The target is a DUF4258 domain-containing protein from Bacillota.

Target sequence: MKVIVTVHARQRLHEERQRGIRVEDIIRAANQIPGSVPIATRFRGFMSLSGRTFDIVAKDIAQGRLVITVIGK

Starting nanobody binder, numbered sequentially along the chain: EVQLVESGGRLVRTGGSLRLSCAASGYTVSFESSGWFRQAPGKEREVVAAIDYDYGSTWYADSVKGRFTISRDNAKNTVYLQMNSLKPEDTAVYYCARIRLDDDSDDDDPLNVYWGQGTQVTVSS

A model of the two together, with the target as the first chain:
């Protein structure tokens, strides 16, 4: 599905808390979520290629699945 | 404190129409989205309609597409659900949810979800 990563979420990836998490990890995580996401929802427990655990906040809009923010663990 | 008050639920015949309202008070910050949920007796709460404020997108459950319309009035800080062609299976308590993103650097839970107390909609045969 089409995944859109917001400017805000991309900026959060430059923070130390998100070290080792890349845009590609977020896109892969968003594609793993089954079904519709009609409202902004936190999805937990994804793994980056570098081995970092992270969550994303996503919702579905007309243009695709929007990733609003990322929370590194 | 944010408080949400739903109104407009009542008894109506099959084929009838209702408009639900959800007014928010006690703050000046914008929500990122709002939704209407419903819960029928013995069933789980389900999302019925949602509206995204930044992108203007709406979403509807398949069971209500073409019959229900979600909308908002920013001046009144109110979200509406227009329900047309009502059926007995639409009978439920309807809840308003409003979602705010509070995404600061040390917040482990960036979503604030506010719920109203619910309004009963009953559709008779």
């Amino acid at each position: 599905m089409k995944v859109i990563v917001t400017v805000h979420a991309r900026q959060r990836l430059h923070e130390e808390r998100q070290r080792g998490i890349r845009v590609e990890d977020i896109i892969r995580a968003a594609n793993q979520i089954p079904g519709s996401v009609p409202i902004a929802t936190r999805f937990r427990g994804f793994m980056s290629l570098s081995g970092r655990t992270f969550d994303i906040v996503a919702k579905d809009i007309a243009q695709g699945r929007l990733v609003i923010t990322v929370i590194g663990k | 404190e944010v408080q949400l008050v739903e109104s407009g639920g009542r008894l109506v015949r099959t084929g009838g129409s209702l408009r639900l309202s959800c007014a928010a008070s006690g703050y000046t910050v914008s929500f990122e989205s709002s939704g209407w949920f419903r819960q029928a007796p013995g069933k789980e709460r389900e999302v019925v309609a949602a509206i995204d404020y930044d992108y203007g997108s709406t979403w509807y459950a398949d069971s209500v597409k073409g019959r229900f319309t979600i909308s908002r009035d920013n001046a009144k800080n109110t979200v509406y659900l227009q329900m047309n062609s009502l059926k007995p299976e639409d009978t439920a308590v309807y809840y308003c949810a409003r979602i705010r993103l509070d995404d600061d650097s040390d917040d482990d839970d960036p979503l604030n979800v506010y719920w109203g107390q619910g309004t009963q909609v009953t559709v008779s045969s």

All structures and effects here come from a prediction model, and real binding may differ.

What does p.Glu32Tyr/p.Leu101Phe do to the binder?

Result: The modelled interaction gets much weaker, so the starting design remains the parent sequence, on which the next mutant is built. CDR1's Glu32 forms a salt bridge with target Lys59, and CDR3's Leu101 rests against target Ile68. The mutant cannot be placed reliably, perhaps because of lost charge pairing or crowding by the rings.

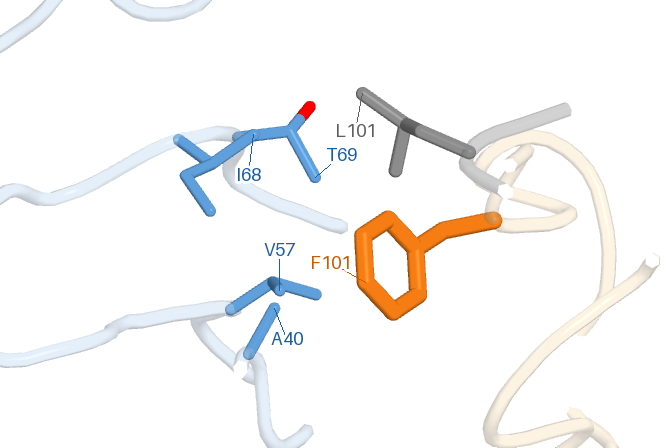
Binder p.Leu101Phe near target Ala40, Val57, Ile68 and Thr69, with the old side chain gray, the new one orange and target residues blue. Each close-up shows one of several predicted models, with close polar atoms joined by dashes; the text counts only contacts that most of the models share.

How does p.Ser33Tyr/p.Pro110Leu fare?

Result: A large predicted loss rules it out. Binder Ser33 only grazes target Ala40, while CDR3's Pro110 lies against target Arg42 and Ile71. No dependable complex emerges; tyrosine may be too large, or the loop may need proline's rigidity.

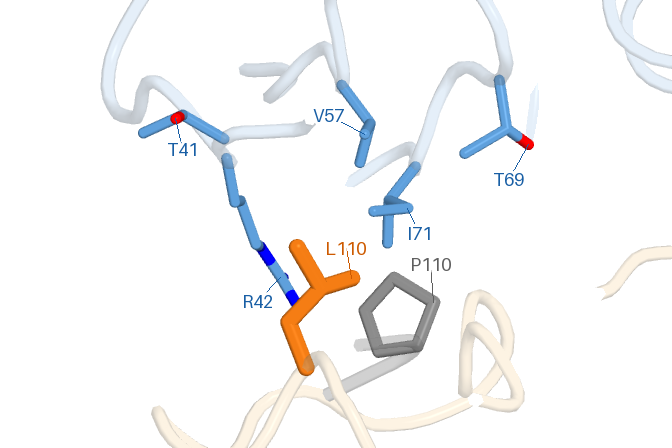
Binder p.Pro110Leu near target Arg42, Val57 and Ile71.

What about p.Ser105Asp/p.Asp107Asn in CDR3?

Result: Predicted binding is about the same, and the parent sequence stays. Binder position 105 gives up a marginal contact with target Arg17, while the faint contact at 107 becomes a backbone hydrogen bond to that arginine.

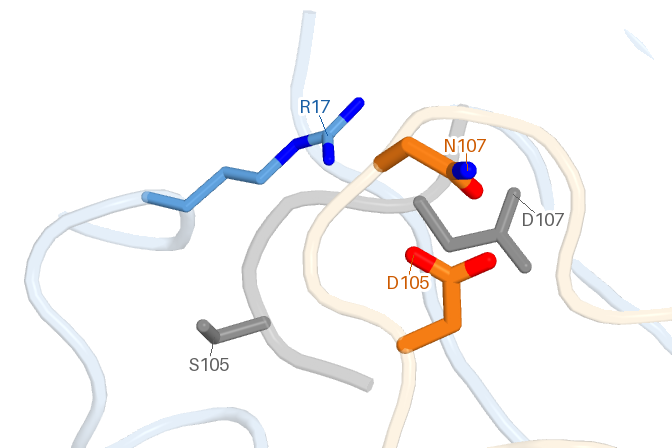
Binder p.Ser105Asp/p.Asp107Asn beside target Arg17, with the old binder overlaid on the new pose.

What follows from p.Asp103Tyr/p.Asp108Thr?

Result: The modelled interaction is essentially unchanged, and neither substitution is kept. The binder loses salt bridges to target Arg12 and Arg17, and Thr108 has no lasting partner. Binder Tyr103 keeps a backbone hydrogen bond to Arg12 and leans on target His8 and Ile68, packing that may offset the lost charges.

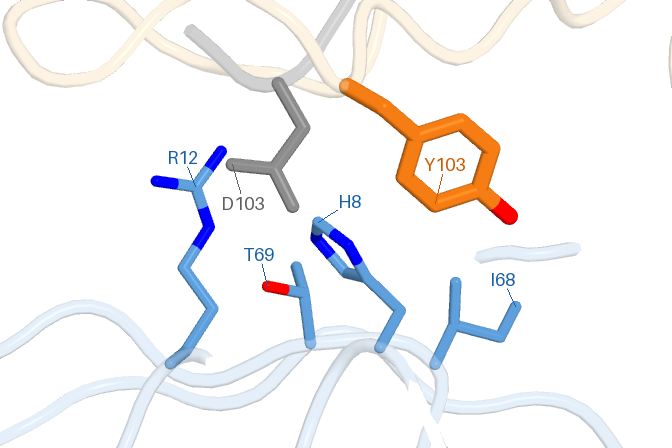
Binder p.Asp103Tyr among target His8, Arg12, Ile68 and Thr69.

How does p.Asp52Gly/p.Ser105Ile compare?

Result: This mutant is less likely to bind, by the model, and is dropped. Its placement is uncertain, but glycine cannot supply the salt bridge from CDR2's Asp52 to target Lys59. That probably matters more than binder Ser105's glancing contact with target Arg17.

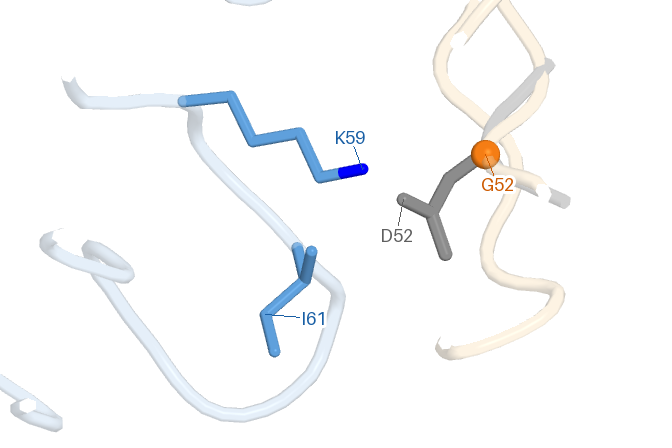
Binder p.Asp52Gly near target Lys59 and Ile61.

What happens with p.Ser57Asp/p.Leu101His?

Result: The predicted loss is large, and the parent sequence stands. Binder Ser57 touches target Ile61 and hydrogen-bonds to the backbone of Ala62, while binder Leu101 meets target Ile68. Charged or polar replacements may suit these nonpolar neighbours poorly, though no reliable structure shows this.

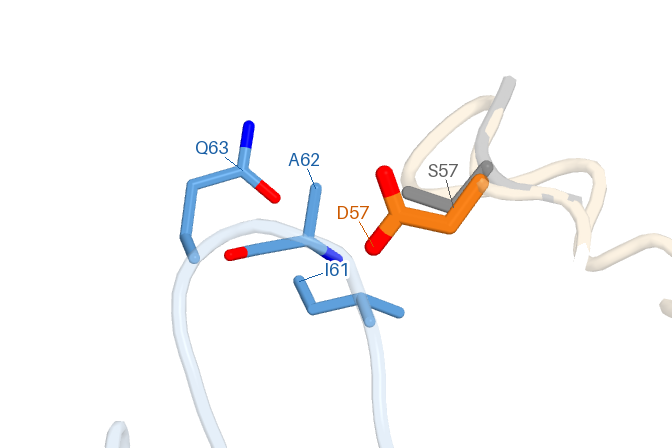
Binder p.Ser57Asp, overlaid on the earlier design's pose, near target Ile61, Ala62 and Gln63.

What is the effect of p.Glu32Ile/p.Ile99Ala?

Result: The modelled interaction gets stronger, and this mutant becomes the parent sequence. Binder position 32 trades its salt bridge with target Lys59 for a backbone hydrogen bond to it and nonpolar contact with Ala40. Binder Ala99 only brushes target Ile39 and Ala40, where Ile99 lay against Ile39. Binder Ser33 now meets Ile39 and hydrogen-bonds to Ala40's backbone, and Asp52 reaches target Ile61. Together, the substitutions may let CDR1 settle closer.

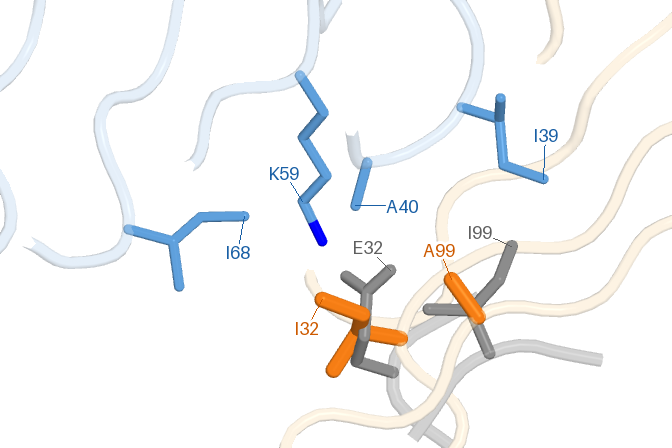
Binder p.Glu32Ile/p.Ile99Ala with target Ile39, Ala40, Lys59 and Ile68.

Where does p.Asp52Leu/p.Asp107Asn/p.Asp109Glu lead?

Result: Binding becomes far less likely, by the model, and the mutant is discarded. It has no trustworthy placement. In the parent sequence, Asp52 pairs with target Lys59 and Asp109 with target Arg42. Since Glu109 keeps its charge and Asn107 is tolerated in an earlier mutant, Leu52 is the main suspect.

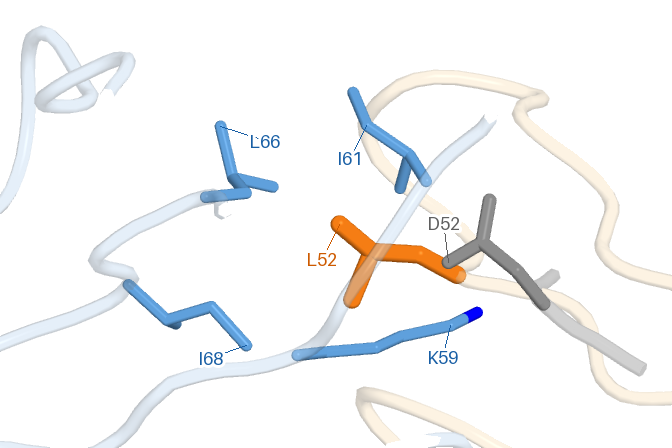
Binder p.Asp52Leu near target Lys59, Ile61, Leu66 and Ile68.

What does p.Ser57Ile/p.Asp106Glu/p.Asp109Trp bring?

Result: It brings a large predicted loss and is not kept. Binder Ser57 and Asp106 make hydrogen bonds involving backbone atoms with target Ala62 and Arg17, respectively, and Asp109 pairs with target Arg42. The new arrangement is unclear, but losing serine's hydroxyl or the charge at 109 could be responsible.

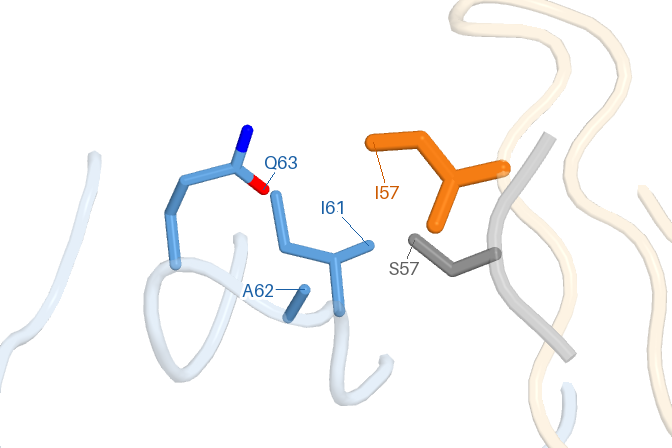
Binder p.Ser57Ile beside target Ile61, Ala62 and Gln63.

How does the binder respond to p.Tyr53Asp/p.Asn112Lys?

Result: A predicted gain makes this the parent sequence. Neither position, in CDR2 and CDR3 respectively, touches the target consistently before or after, so direct contacts do not explain it. Elsewhere, binder Ile32 gains contact with target Ile68 and Ser33 settles against target Ala40, while binder Trp59 leaves target Ser36 and Leu111 leaves target Arg42.

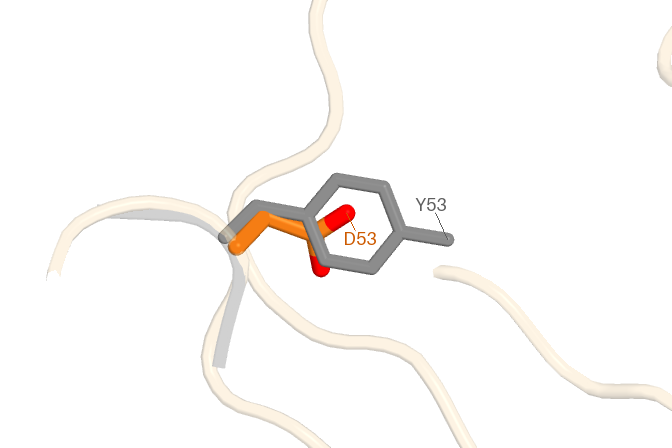
Binder p.Tyr53Asp, with no target residue near enough to draw.

What comes of p.Trp59Tyr/p.Asp109Ser?

Result: The modelled interaction gets weaker, so the parent sequence stays. Binder position 59 still covers target Pro38, and 109 still skims target Arg42. Binder Asp107 gains salt bridges to target Arg12 and Arg17, while Asp108 loses one to target Lys73. These mixed shifts offer no clear explanation.

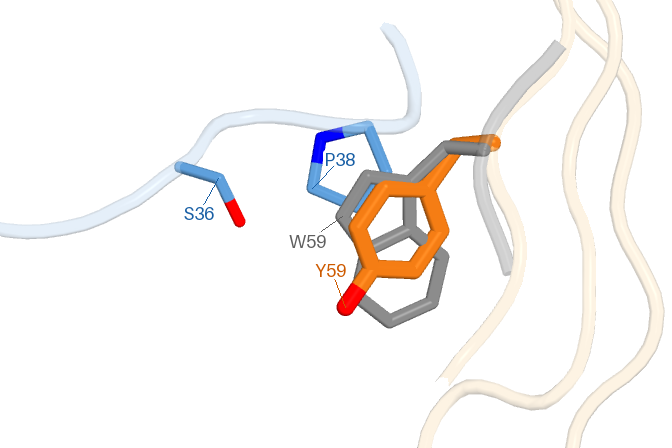
Binder p.Trp59Tyr beside target Ser36 and Pro38.

And what of p.Trp59Phe/p.Asp103Glu/p.Asp109Glu?

Result: The mutant is more likely to bind, by the model, and all three substitutions are carried forward. Binder Phe59 stays against target Pro38. Binder Glu103 retains its links to target His8 and Arg12, adding packing against Arg12 and Thr69 and a hydrogen bond to Thr69. Binder Glu109 turns a faint contact into salt bridges with target Arg42 and Arg44. The longer acids may reach their partners more easily, even as binder Leu101 parts from target Ile68, but no substitution is tested alone.

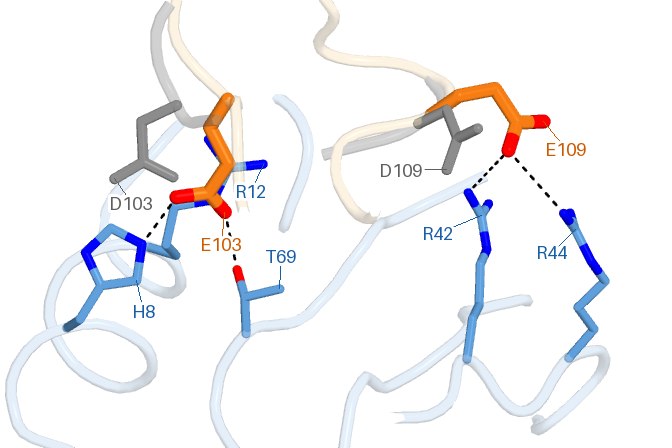
Binder p.Asp103Glu/p.Asp109Glu with target His8, Arg12, Arg42, Arg44 and Thr69.

What happens with p.Ala50Phe/p.Glu109Gln?

Result: The modelled interaction gets far weaker, and the mutant is set aside. No convincing complex forms. Phenylalanine may not fit where binder Ala50 meets target Pro38, and neutral glutamine cannot keep Glu109's salt bridges to target Arg42 and Arg44.

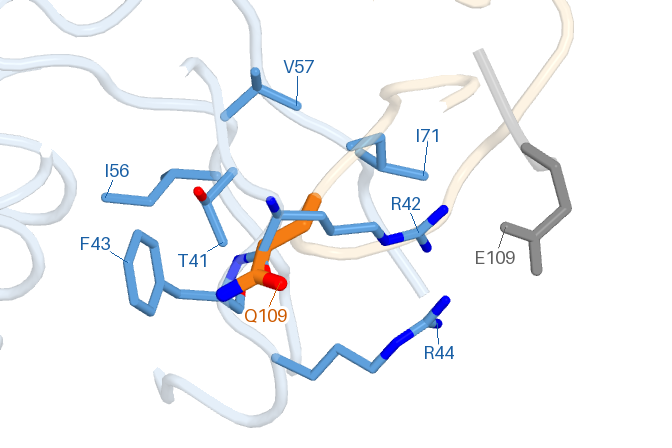
Binder p.Glu109Gln, overlaid on the earlier design's pose, near target Arg42, Arg44 and Ile71.

How does p.Phe59Leu/p.Asp107Leu fare?

Result: There is a predicted loss, and neither substitution is retained. Binder Leu59 leaves target Pro38 for Asp60, Ile61 and Ala62, suggesting that an aromatic ring holds the proline better. Binder Leu107 keeps the backbone hydrogen bond to target Arg17 but loses the salt bridge to Arg12.

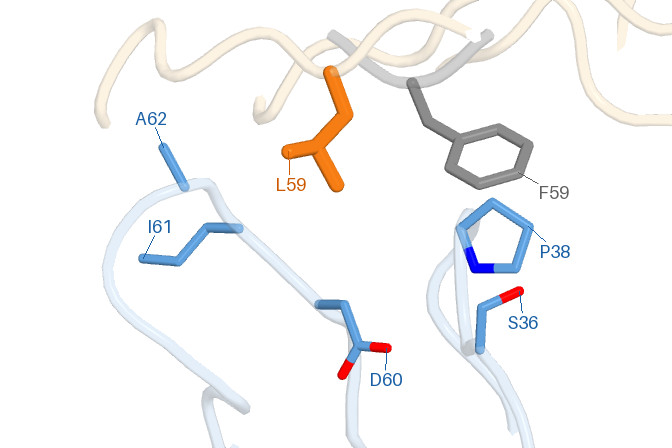
Binder p.Phe59Leu with target Pro38, Asp60, Ile61 and Ala62.

What does p.Ser33Asp/p.Asp52Ile do?

Result: By the model, binding is much less likely, so the parent sequence holds. Binder Asp33 keeps serine's contacts and adds a salt bridge to target Lys59, but binder positions 52 and 54 both lose theirs. Binder Ala50 and Tyr55 also separate from target Pro38 and Ile61, respectively. An acid at 33 apparently cannot stand in for the CDR2 arrangement.

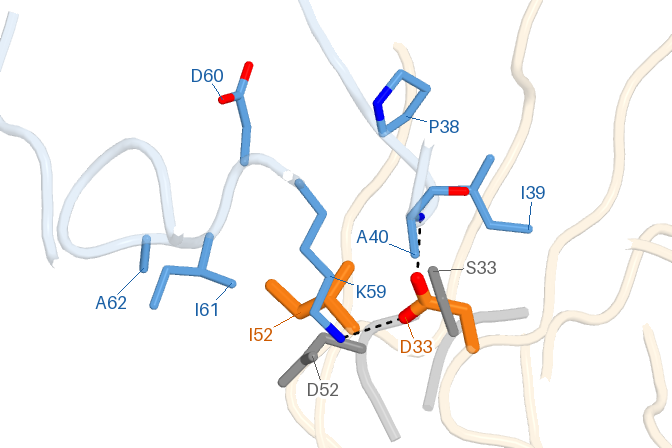
Binder p.Ser33Asp/p.Asp52Ile near target Ile39, Ala40, Lys59 and Ile61.

How does p.Ala50Leu/p.Asp107Tyr/p.Glu109Asp compare?

Result: A large predicted loss excludes it. With its geometry unresolved, several causes are plausible: binder Leu50 may crowd target Pro38, Tyr107 lacks the charge that pairs with target Arg12, and the shorter Asp109 may struggle to reach both Arg42 and Arg44 on the target.

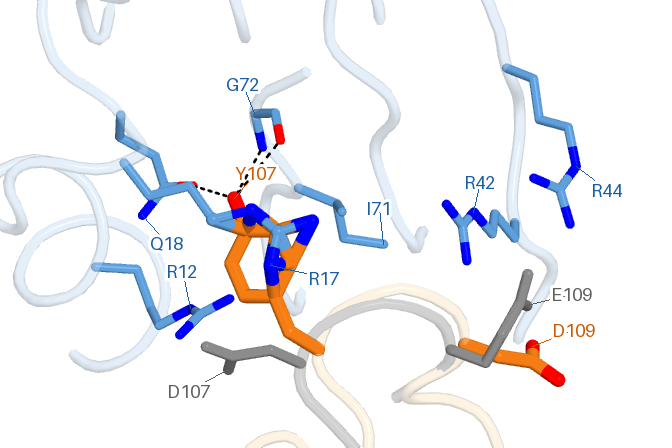
Binder p.Asp107Tyr/p.Glu109Asp among target Arg12, Arg17, Arg42 and Arg44.

What is the effect of p.Ile32Glu/p.Ser33Met?

Result: The modelled interaction gets much weaker, leaving the parent sequence in place. Binder Ile32 and Ser33 fit against target Ile39, Ala40 and Ile68, whereas the mutant finds no reliable position. Glutamate returns a charge to this nonpolar patch, and methionine may be too long for serine's space.

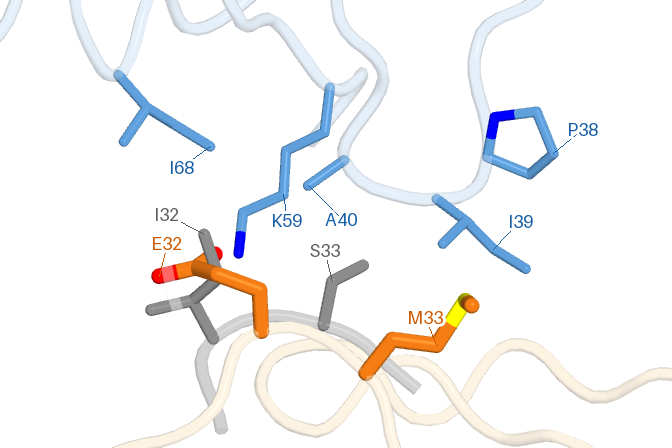
Binder p.Ile32Glu/p.Ser33Met near target Ile39, Ala40, Lys59 and Ile68.

Which design comes out best overall?

It carries p.Glu32Ile/p.Tyr53Asp/p.Trp59Phe/p.Ile99Ala/p.Asp103Glu/p.Asp109Glu/p.Asn112Lys. Its interface is confidently predicted, and its modelled interaction is far stronger than the starting design's.

Final sequence: EVQLVESGGRLVRTGGSLRLSCAASGYTVSFISSGWFRQAPGKEREVVAAIDDDYGSTFYADSVKGRFTISRDNAKNTVYLQMNSLKPEDTAVYYCARARLDEDSDDDEPLKVYWGQGTQVTVSS

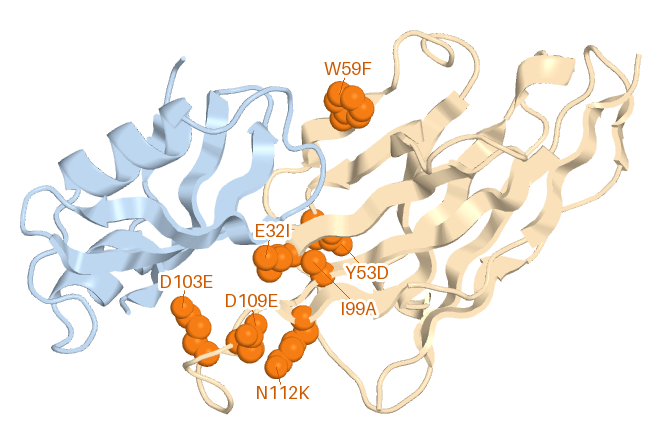
The whole final complex, with the target pale blue, the binder pale orange and side chains that differ from the start as orange spheres.

What does this target want from a binder?

The predictions favor a close, largely nonpolar fit around the target's Pro38, Ile39 and Ala40 loop. The binder provides it through hydrophobic Ile32 and Leu111, small Ser33, Ala50 and Ala99, aromatic Phe59, and framework Phe37 and Val47. In CDR2, they favor acidic Asp52 and Asp54 facing target Lys59, Tyr55 against target Ile61 and Leu66, and a small hydrogen-bonding Ser57 beside target Ala62.

In CDR3, the favored design meets the target's arginines with acids: Glu103 and Asp107 for Arg12, Asp108 for Arg17, and Glu109 for Arg42 and Arg44, with Pro110 resting on target Ile71. Not every charge appears essential, since replacing those at 103 and 108 together leaves predicted binding similar.

The predictions argue against bulk at binder positions 33 and 50, removing the acid at 52 or 109, and replacing Ser57 or Pro110. Because every mutant combines substitutions, each of these preferences remains an inference.